Reading the interface of a minibinder against GDP-mannose pyrophosphatase

The surface covered on this GDP-mannose pyrophosphatase from Pseudomonadota consists of strands near the N-terminus and several neighbouring loops. It mixes charged side chains, exposed leucines and backbone groups available for hydrogen bonding. A helical minibinder of 94 residues lies across it.

Target sequence: MTLEWTVEGSERLLSDRWMNLRVDHCRTPKGRSISPYYVLDYPDWVVIVALTEAHELVMVEQYRHGVAKVLLELPAGAAELTDQDMEVSARRELLEETGFAADRWTLISSLYANPATQSNRLHIFLAEGARKVGDQQLDRGEEGMIVHVKPLDEIVPLLATGIIGQAMHVAGLLLALAARR

Starting binder sequence: GVKEQIKDLLELAERMSHGLNYDERREVRIAVNKVLFDPSLTDAEKFEALAKVVKAMVKVAAKEVKNGDEKVKKVYRKIRDEIREAIREFRRSN

Co-folded model of the target and the binder:
Amino acid sequence: MTLEWTVEGSERLLSDRWMNLRVDHCRTPKGRSISPYYVLDYPDWVVIVALTEAHELVMVEQYRHGVAKVLLELPAGAAELTDQDMEVSARRELLEETGFAADRWTLISSLYANPATQSNRLHIFLAEGARKVGDQQLDRGEEGMIVHVKPLDEIVPLLATGIIGQAMHVAGLLLALAARR
Amino acid sequence: GVKEQIKDLLELAERMSHGLNYDERREVRIAVNKVLFDPSLTDAEKFEALAKVVKAMVKVAAKEVKNGDEKVKKVYRKIRDEIREAIREFRRSN
Repeated sequence: MTLEWTVEGSERLLSDRWMNLRVDHCRTPKGRSISPYYVLDYPDWVVIVALTEAHELVMVEQYRHGVAKVLLELPAGAAELTDQDMEVSARRELLEETGFAADRWTLISSLYANPATQSNRLHIFLAEGARKVGDQQLDRGEEGMIVHVKPLDEIVPLLATGIIGQAMHVAGLLLALAARR
Repeated sequence: GVKEQIKDLLELAERMSHGLNYDERREVRIAVNKVLFDPSLTDAEKFEALAKVVKAMVKVAAKEVKNGDEKVKKVYRKIRDEIREAIREFRRSN
């Protein structure tokens, strides 16, 4: 017995530079109709666990309108059509958001960001030997983004408090640290 | 020059790609990058190869949006027309 559904129809409901929403009309293997099923088609995302040689974590602080709060997060962003691979995306986002580059890059994992409603993956990179090499190059949505560089051993014990408010970034950080052992 | 025309075509391709589903967008990204980073191609050859990839993408996006909202279809028809004009301009100048 298979678990996969059959898509019997699909319609693009909203599509612009920000949103790419479709509705699928599905049927289960047992013949039950599941409709409507809403899916967001985002580009893949990257998140960078960037560590200095002094074992400090590079983080960013910015306003997130979805929750109307200023949050502490890891450097992250979306892949572009012209990126050769996801590491290219990750290096660009770290540099543009923080002004940091790093010596050693490891793809830790590629996971679905939110597979119930989104088709894209999150690619988690560990970037070691991080150091500032230039100025931030922020877009309008990142206006005023503040870079924080803090000892990792001060941040990790505070993760359960919600100090980093982005769930995928907490998961990525912990996964990267586990892989280093 | 041709490098600027490539950049303009890629910007239009990015906009058109928003009409694709995940697998289609991934396939286009792979195809685009195979052309962009092929050391054997001149810039003019890159433009023509990209034009073929982008025209194929336009057909896929049209199929994806054909049953969608009229506002969505109108957006993608406009982008399609801009792509066609960019290709015509390249061919007139090269």

All structures here are predicted, and every binding outcome is computed from them rather than measured. Substitutions are always in the binder, and target residues are identified as such.

At the start, the binder's first helix and the loop after it reach target S15, R17, N20, L81 and T82. The second helix faces the target loops around D44, L81 and S119, while the third and fourth meet the target strand from R12 to S15. Each step is compared with the current lead, which is initially the starting design.

Following N21R+V72R, the binder is predicted to bind more weakly. In the lead, loop residue N21 only brushes target R12, R22 and D41, and V72 on the fourth helix rests against target R12, L14 and S15. The variant cannot be placed reliably, so its contacts are unknown. Both substitutions put positive charge near target arginines, which suggests repulsion, although neither is tested alone.

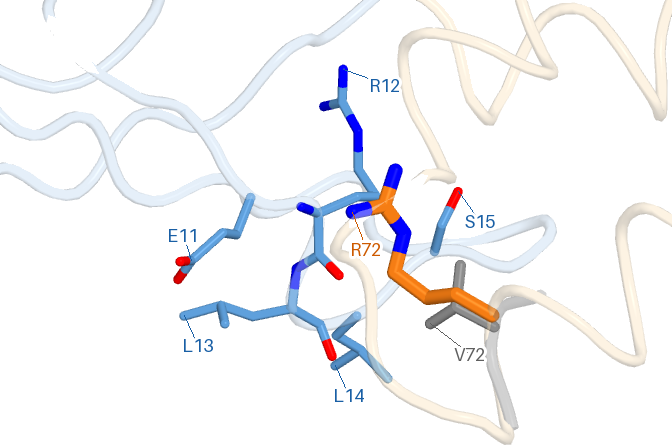
V72R near target R12, L14 and S15, with the variant laid onto the earlier pose, the old side chain gray, the new one orange and target residues blue. The close-ups each come from a single predicted structure, whose polar contacts are dashed; the discussion ignores those that don't recur across predictions.

With R29Y, the binder likely ranks below the current lead. R29, on the second helix, lies against target L81, and the tyrosine variant has no dependable bound arrangement. A stiff ring may be unable to follow this loop as the long, flexible arginine does.

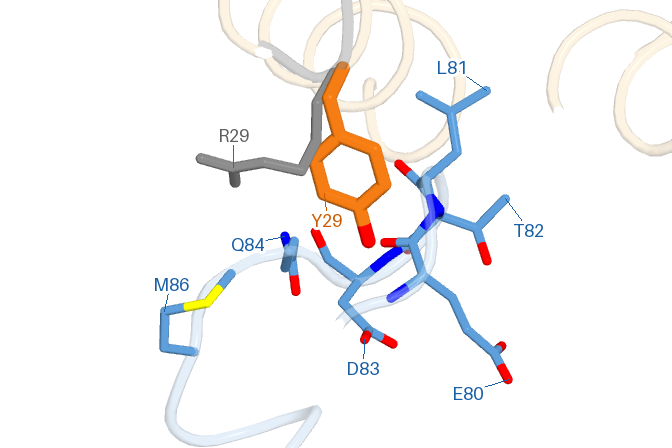
R29Y beside target E80 through Q84 and M86, with the variant laid onto the earlier pose.

For Y22R+V72M, predicted binding goes down. Y22 on the second helix hydrogen bonds to target D44 and fits against target D44, S119 and N120. Arginine could in principle pair with that aspartate, but the variant's placement is too uncertain to tell. Losing the ring or lengthening the side chain at position 72 could each be responsible. The starting design remains the lead.

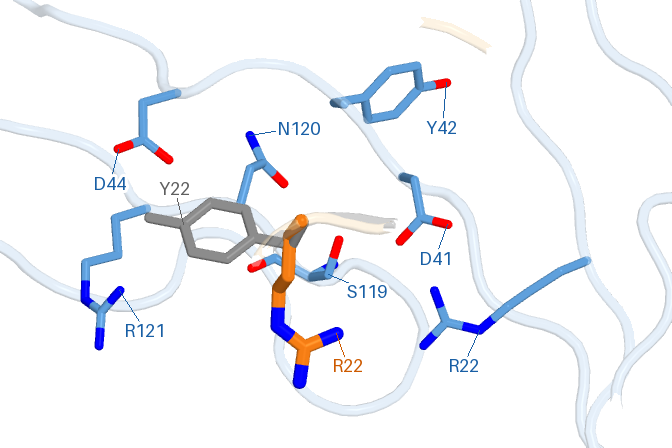
Y22R near target D44, S119 and N120, with the variant superimposed on the earlier pose.

The D69P+V75K variant is predicted to be a far stronger binder than the current lead. D69, in the loop before the fourth helix, only grazes target R12 and L13, whereas proline settles against that leucine. On the fourth helix, V75 has no consistent partner, but lysine reaches target D16. Proline plausibly stiffens the loop while offering a nonpolar surface, and lysine brings a complementary charge. Their shares cannot be separated here, and both are carried forward.

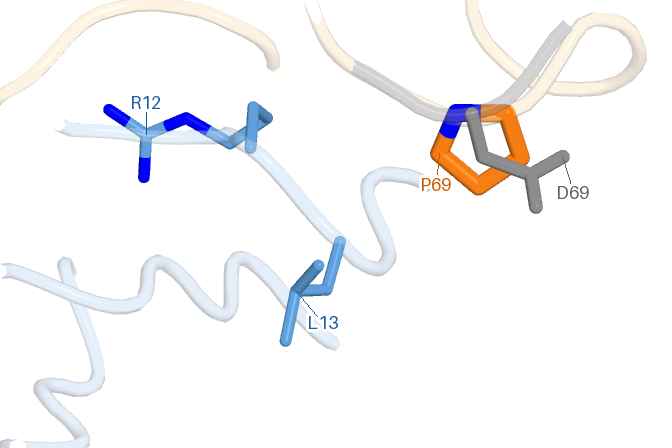
D69P beside target R12 and L13.

Given E14Q+P69T, binding is expected to be greatly diminished. On the first helix, glutamine keeps the hydrogen bond that E14 makes to the backbone of target L81. Threonine, however, makes only glancing contact with target R12 and L13. Elsewhere, V72 gains contact with target S15, while R25 leaves target P43 and V65 leaves target R12. The lost proline packing is the more visible explanation, though removing the charge at position 14 may also matter.

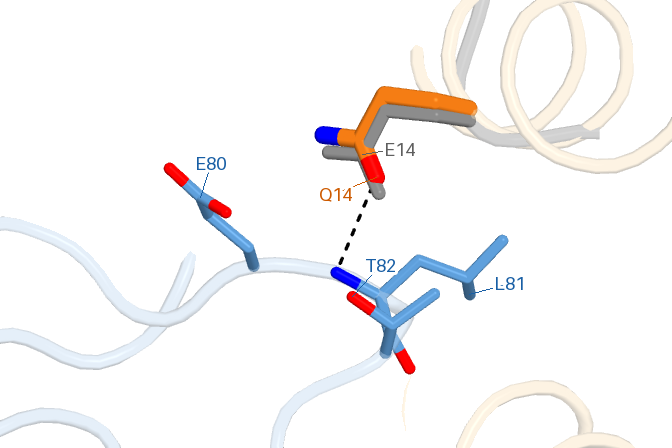
E14Q beside target E80, L81 and T82.

Following Y76L, the modelled binder holds the target more weakly. Y76 on the fourth helix lies against target S15 and hydrogen bonds to it; leucine is shorter, has no hydroxyl and scarcely reaches it. New hydrogen bonds appear from G19, R25 and K75, the last to the backbone of target S15, but they apparently do not compensate. Tyrosine stays.

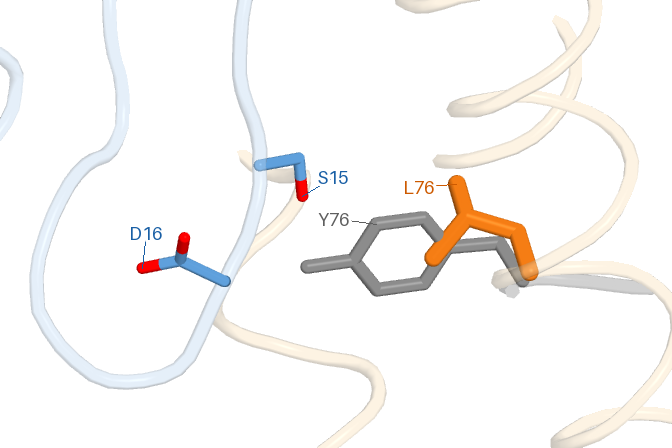
Y76L near target S15 and D16.

With L36Y+E64F, the binder likely ranks far below the current lead. L36 on the second helix sits against target T82, and E64 on the third forms a salt bridge with target R12. No trustworthy complex emerges for the variant. Phenylalanine cannot preserve the charge pair, and tyrosine may crowd the target loop, so either could contribute.

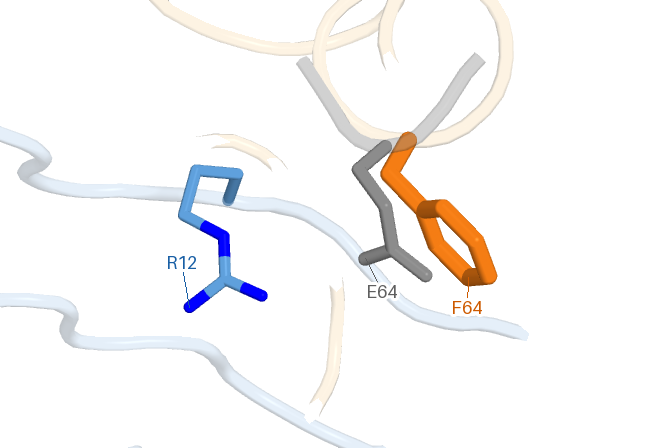
E64F beside target R12.

For P69Q, predicted binding drops sharply. Glutamine still contacts target L13 and even adds a hydrogen bond between its backbone and that of target R12, so the contacts do not explain the loss. This single substitution does show that proline matters in the lead, perhaps because its ring restricts the backbone and holds the loop in a shape suited to the strand.

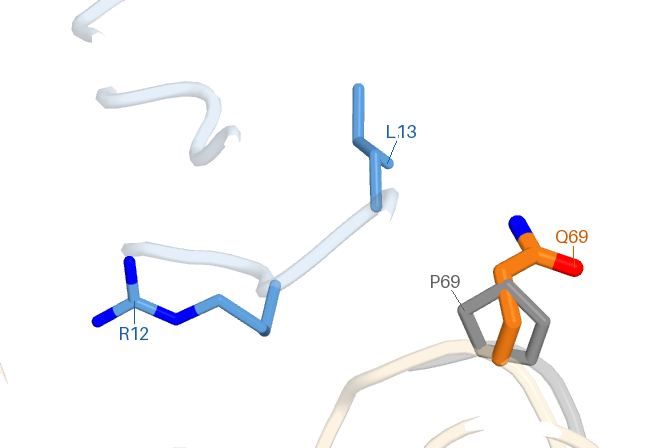
P69Q beside target R12 and L13.

The R25F+F37N variant is computed to be a much weaker binder than the current lead. Both positions lie on the second helix. F25 keeps arginine's contact with target P43 and extends to target E80 and L81, while N37 largely gives up the packing of F37 against target Q84. Y22 also gains a hydrogen bond to target R121. The added contacts may be outweighed by losing a positive charge near acidic loops, or by losing the ring at position 37.

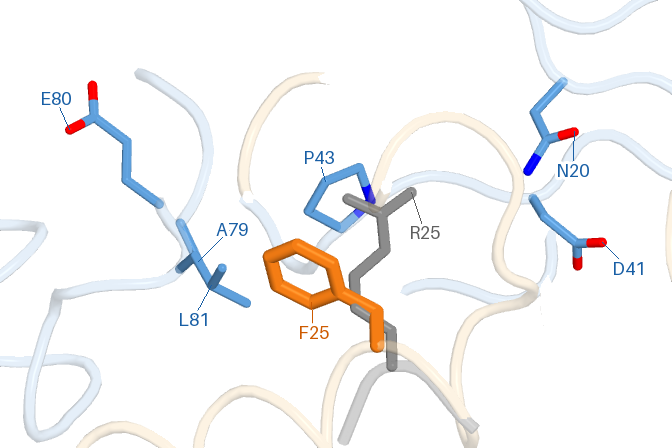
R25F among target P43, A79, E80 and L81.

Given G19S+F37H, binding is expected to improve. G19, at the end of the first helix, only skims target R12, S15 and N20, whereas serine hydrogen bonds to target S15. Histidine preserves the packing against target Q84, consistent with a ring being useful at position 37. Y76 loses its contacts with target S15, so S19 seems to take over as that residue's partner. Neither substitution is isolated, and the pair enters the current lead.

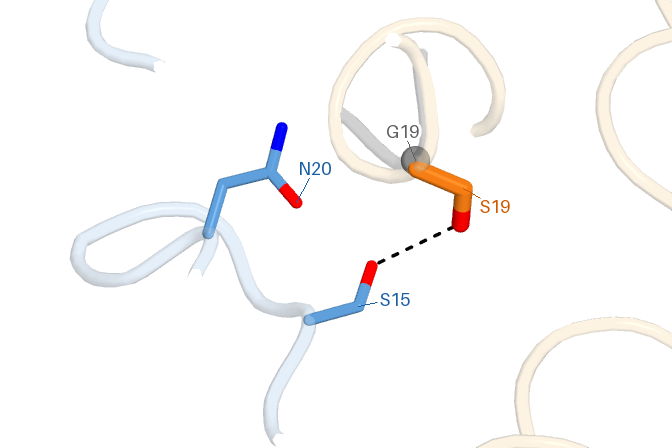
G19S near target S15 and N20.

Following E64Y, the binder is predicted to bind far more weakly. The salt bridge to target R12 gives way to a main-chain hydrogen bond with that residue and packing against target S10. The change spreads: among other shifts, the backbone of L20 switches from target N20 to target R12, and R25 and V28 lose their packing against target P43 and L81, respectively. The likely lesson is that an aromatic ring cannot replace the charge pair.

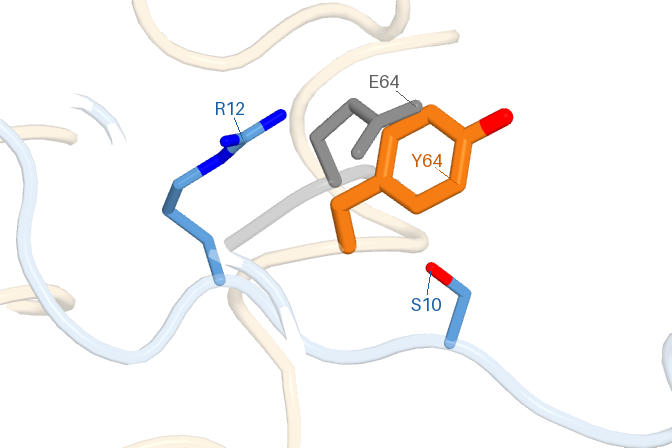
E64Y beside target S10 and R12.

With L20P+R29Y, the binder likely falls far below the current lead. In the lead, the backbone of loop residue L20 hydrogen bonds to target N20. R29 by now lies along target L81 and M86 and hydrogen bonds to the backbone of target D83 and Q84. The variant's position on the target is unresolved. Proline removes a backbone NH and may distort the loop, while tyrosine, already unfavorable alone in the starting design, lacks arginine's spread of hydrogen bond donors.

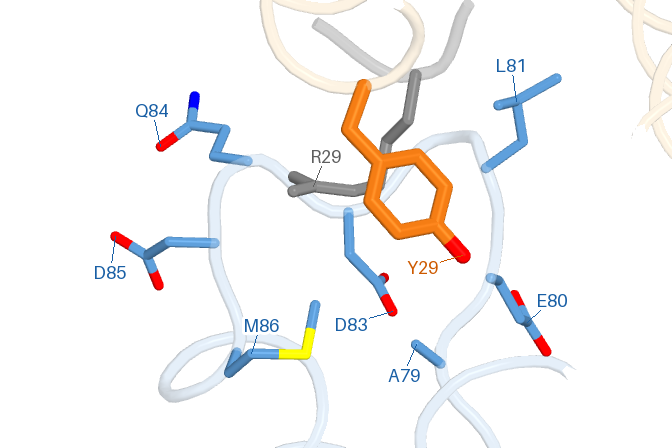
R29Y near target L81, D83, Q84 and M86.

For V65F, computed binding goes down. V65 on the third helix hardly meets target R12, while phenylalanine presses against target R12 and S15, and neighbouring E64 gains contacts with the same arginine. However, H18 and K75 both lose their packing against target D16. The larger side chain may improve its own fit while displacing other parts of the binder.

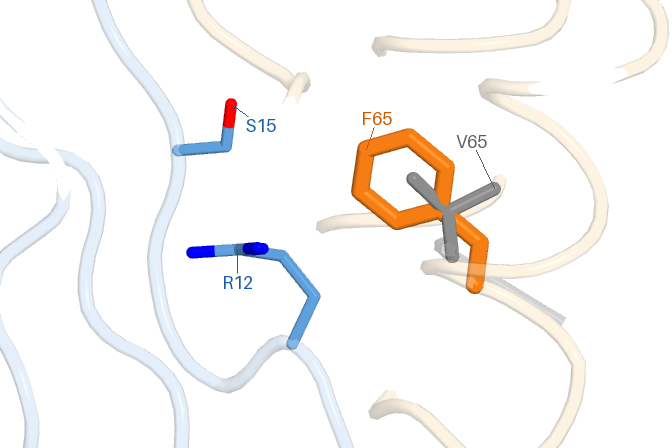
V65F beside target R12 and S15.

The R26E variant is predicted to be a stronger binder than the current lead. R26 on the second helix has no persistent target contact, and glutamate sits near the like charge of target D44, which would ordinarily be unfavorable. Its own contacts therefore do not explain the gain. Neighbouring R25 picks up packing against target L81, so the effect may be indirect. R26E is carried forward.

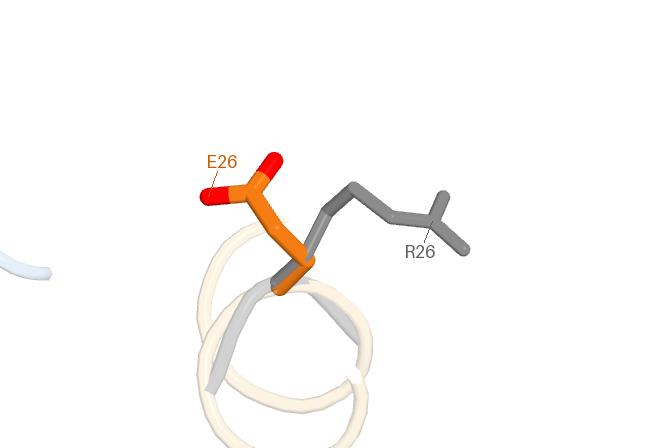
R26E, with no target residue close enough to be drawn.

Given G68D, the expected binding is greatly diminished. G68, just before the loop proline, lightly touches target R12, and aspartate finds no lasting partner. Packing is lost between P69 and target L13, V72 and target L14, and H18 and target D16. Glycine allows backbone angles that other residues adopt less readily, so replacing it may reshape the loop and loosen the fit along the strand.

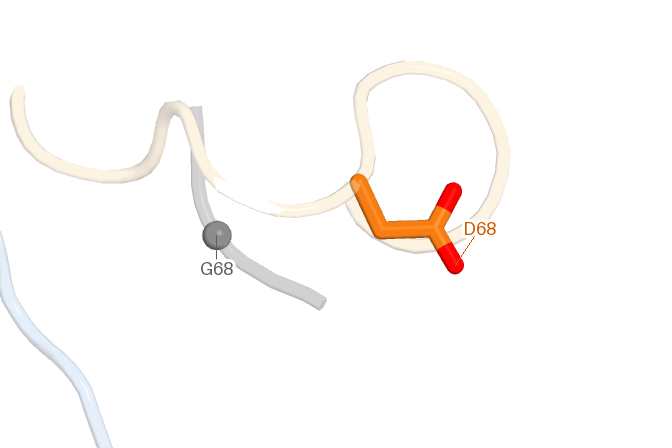
G68D, with the old binder laid onto the new pose and no target residue near enough to be drawn.

Following Y22A+V32W, the binder is predicted to bind much more weakly. Alanine retains contact with target S119 but loses tyrosine's interactions with target D44 and N120. Further along the second helix, tryptophan merely trades a marginal contact with target L81 for one with target T82. N67 gains contact with target E11, while S17 and R25 come away from target L81. Removing the tyrosine is a plausible cause, though the bulky tryptophan may also disturb the fit.

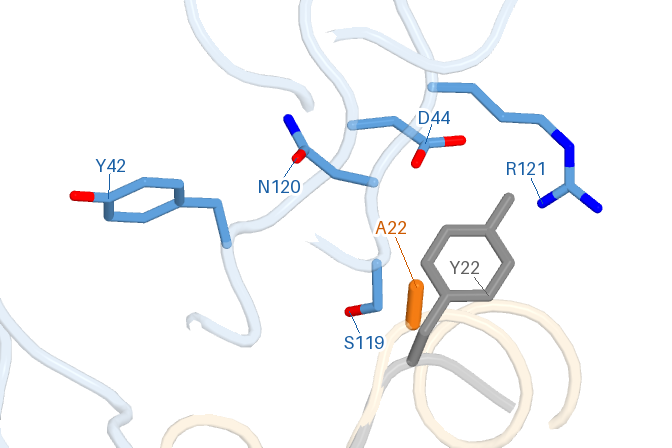
Y22A near target D44, S119 and N120.

The best design overall carries G19S+R26E+F37H+D69P+V75K. It is predicted to bind far better than the start, and its interface is modelled with confidence.

Final binder sequence: GVKEQIKDLLELAERMSHSLNYDEREEVRIAVNKVLHDPSLTDAEKFEALAKVVKAMVKVAAKEVKNGPEKVKKKYRKIRDEIREAIREFRRSN

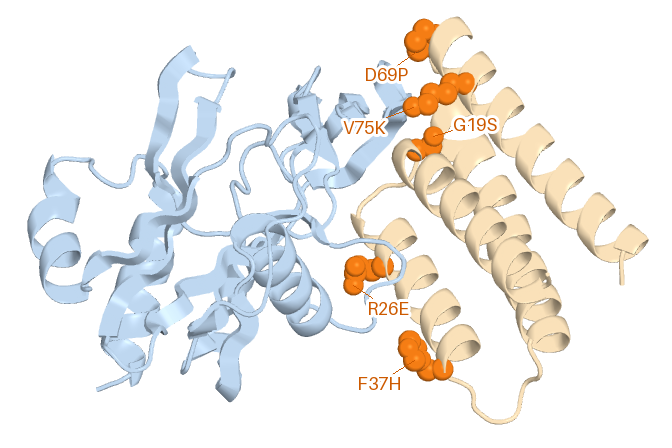
The final complex, with the target pale blue, the binder pale orange and side chains that differ from the start shown as orange spheres.

Along the target strand, the predictions favor glutamate at binder position 64 to pair with target R12, and glycine and proline at 68 and 69 to seat the loop against target L13. Single substitutions support each of these. They also favor compact valine over phenylalanine at 65, and tyrosine over leucine at 76, although that comparison precedes the arrival of S19. Serine at 19 for target S15, lysine at 75 for target D16 and valine at 72 for target L14 are supported only by paired substitutions.

Across the target loops, the predictions favor arginine at binder position 29, which both covers target L81 and reaches nearby backbone groups, and glutamate over arginine at 26, for unclear reasons. Paired steps suggest keeping tyrosine at 22 for target D44, arginine at 25, and a ring at 37 against target Q84. Binder E14, H18, L20 and N33 supply further hydrogen bonds involving backbone groups. The changes to avoid, according to these predictions, are aromatic replacements for the charged residues that engage the target, disruption of the glycine-proline loop and, more tentatively, added positive charge near target R12.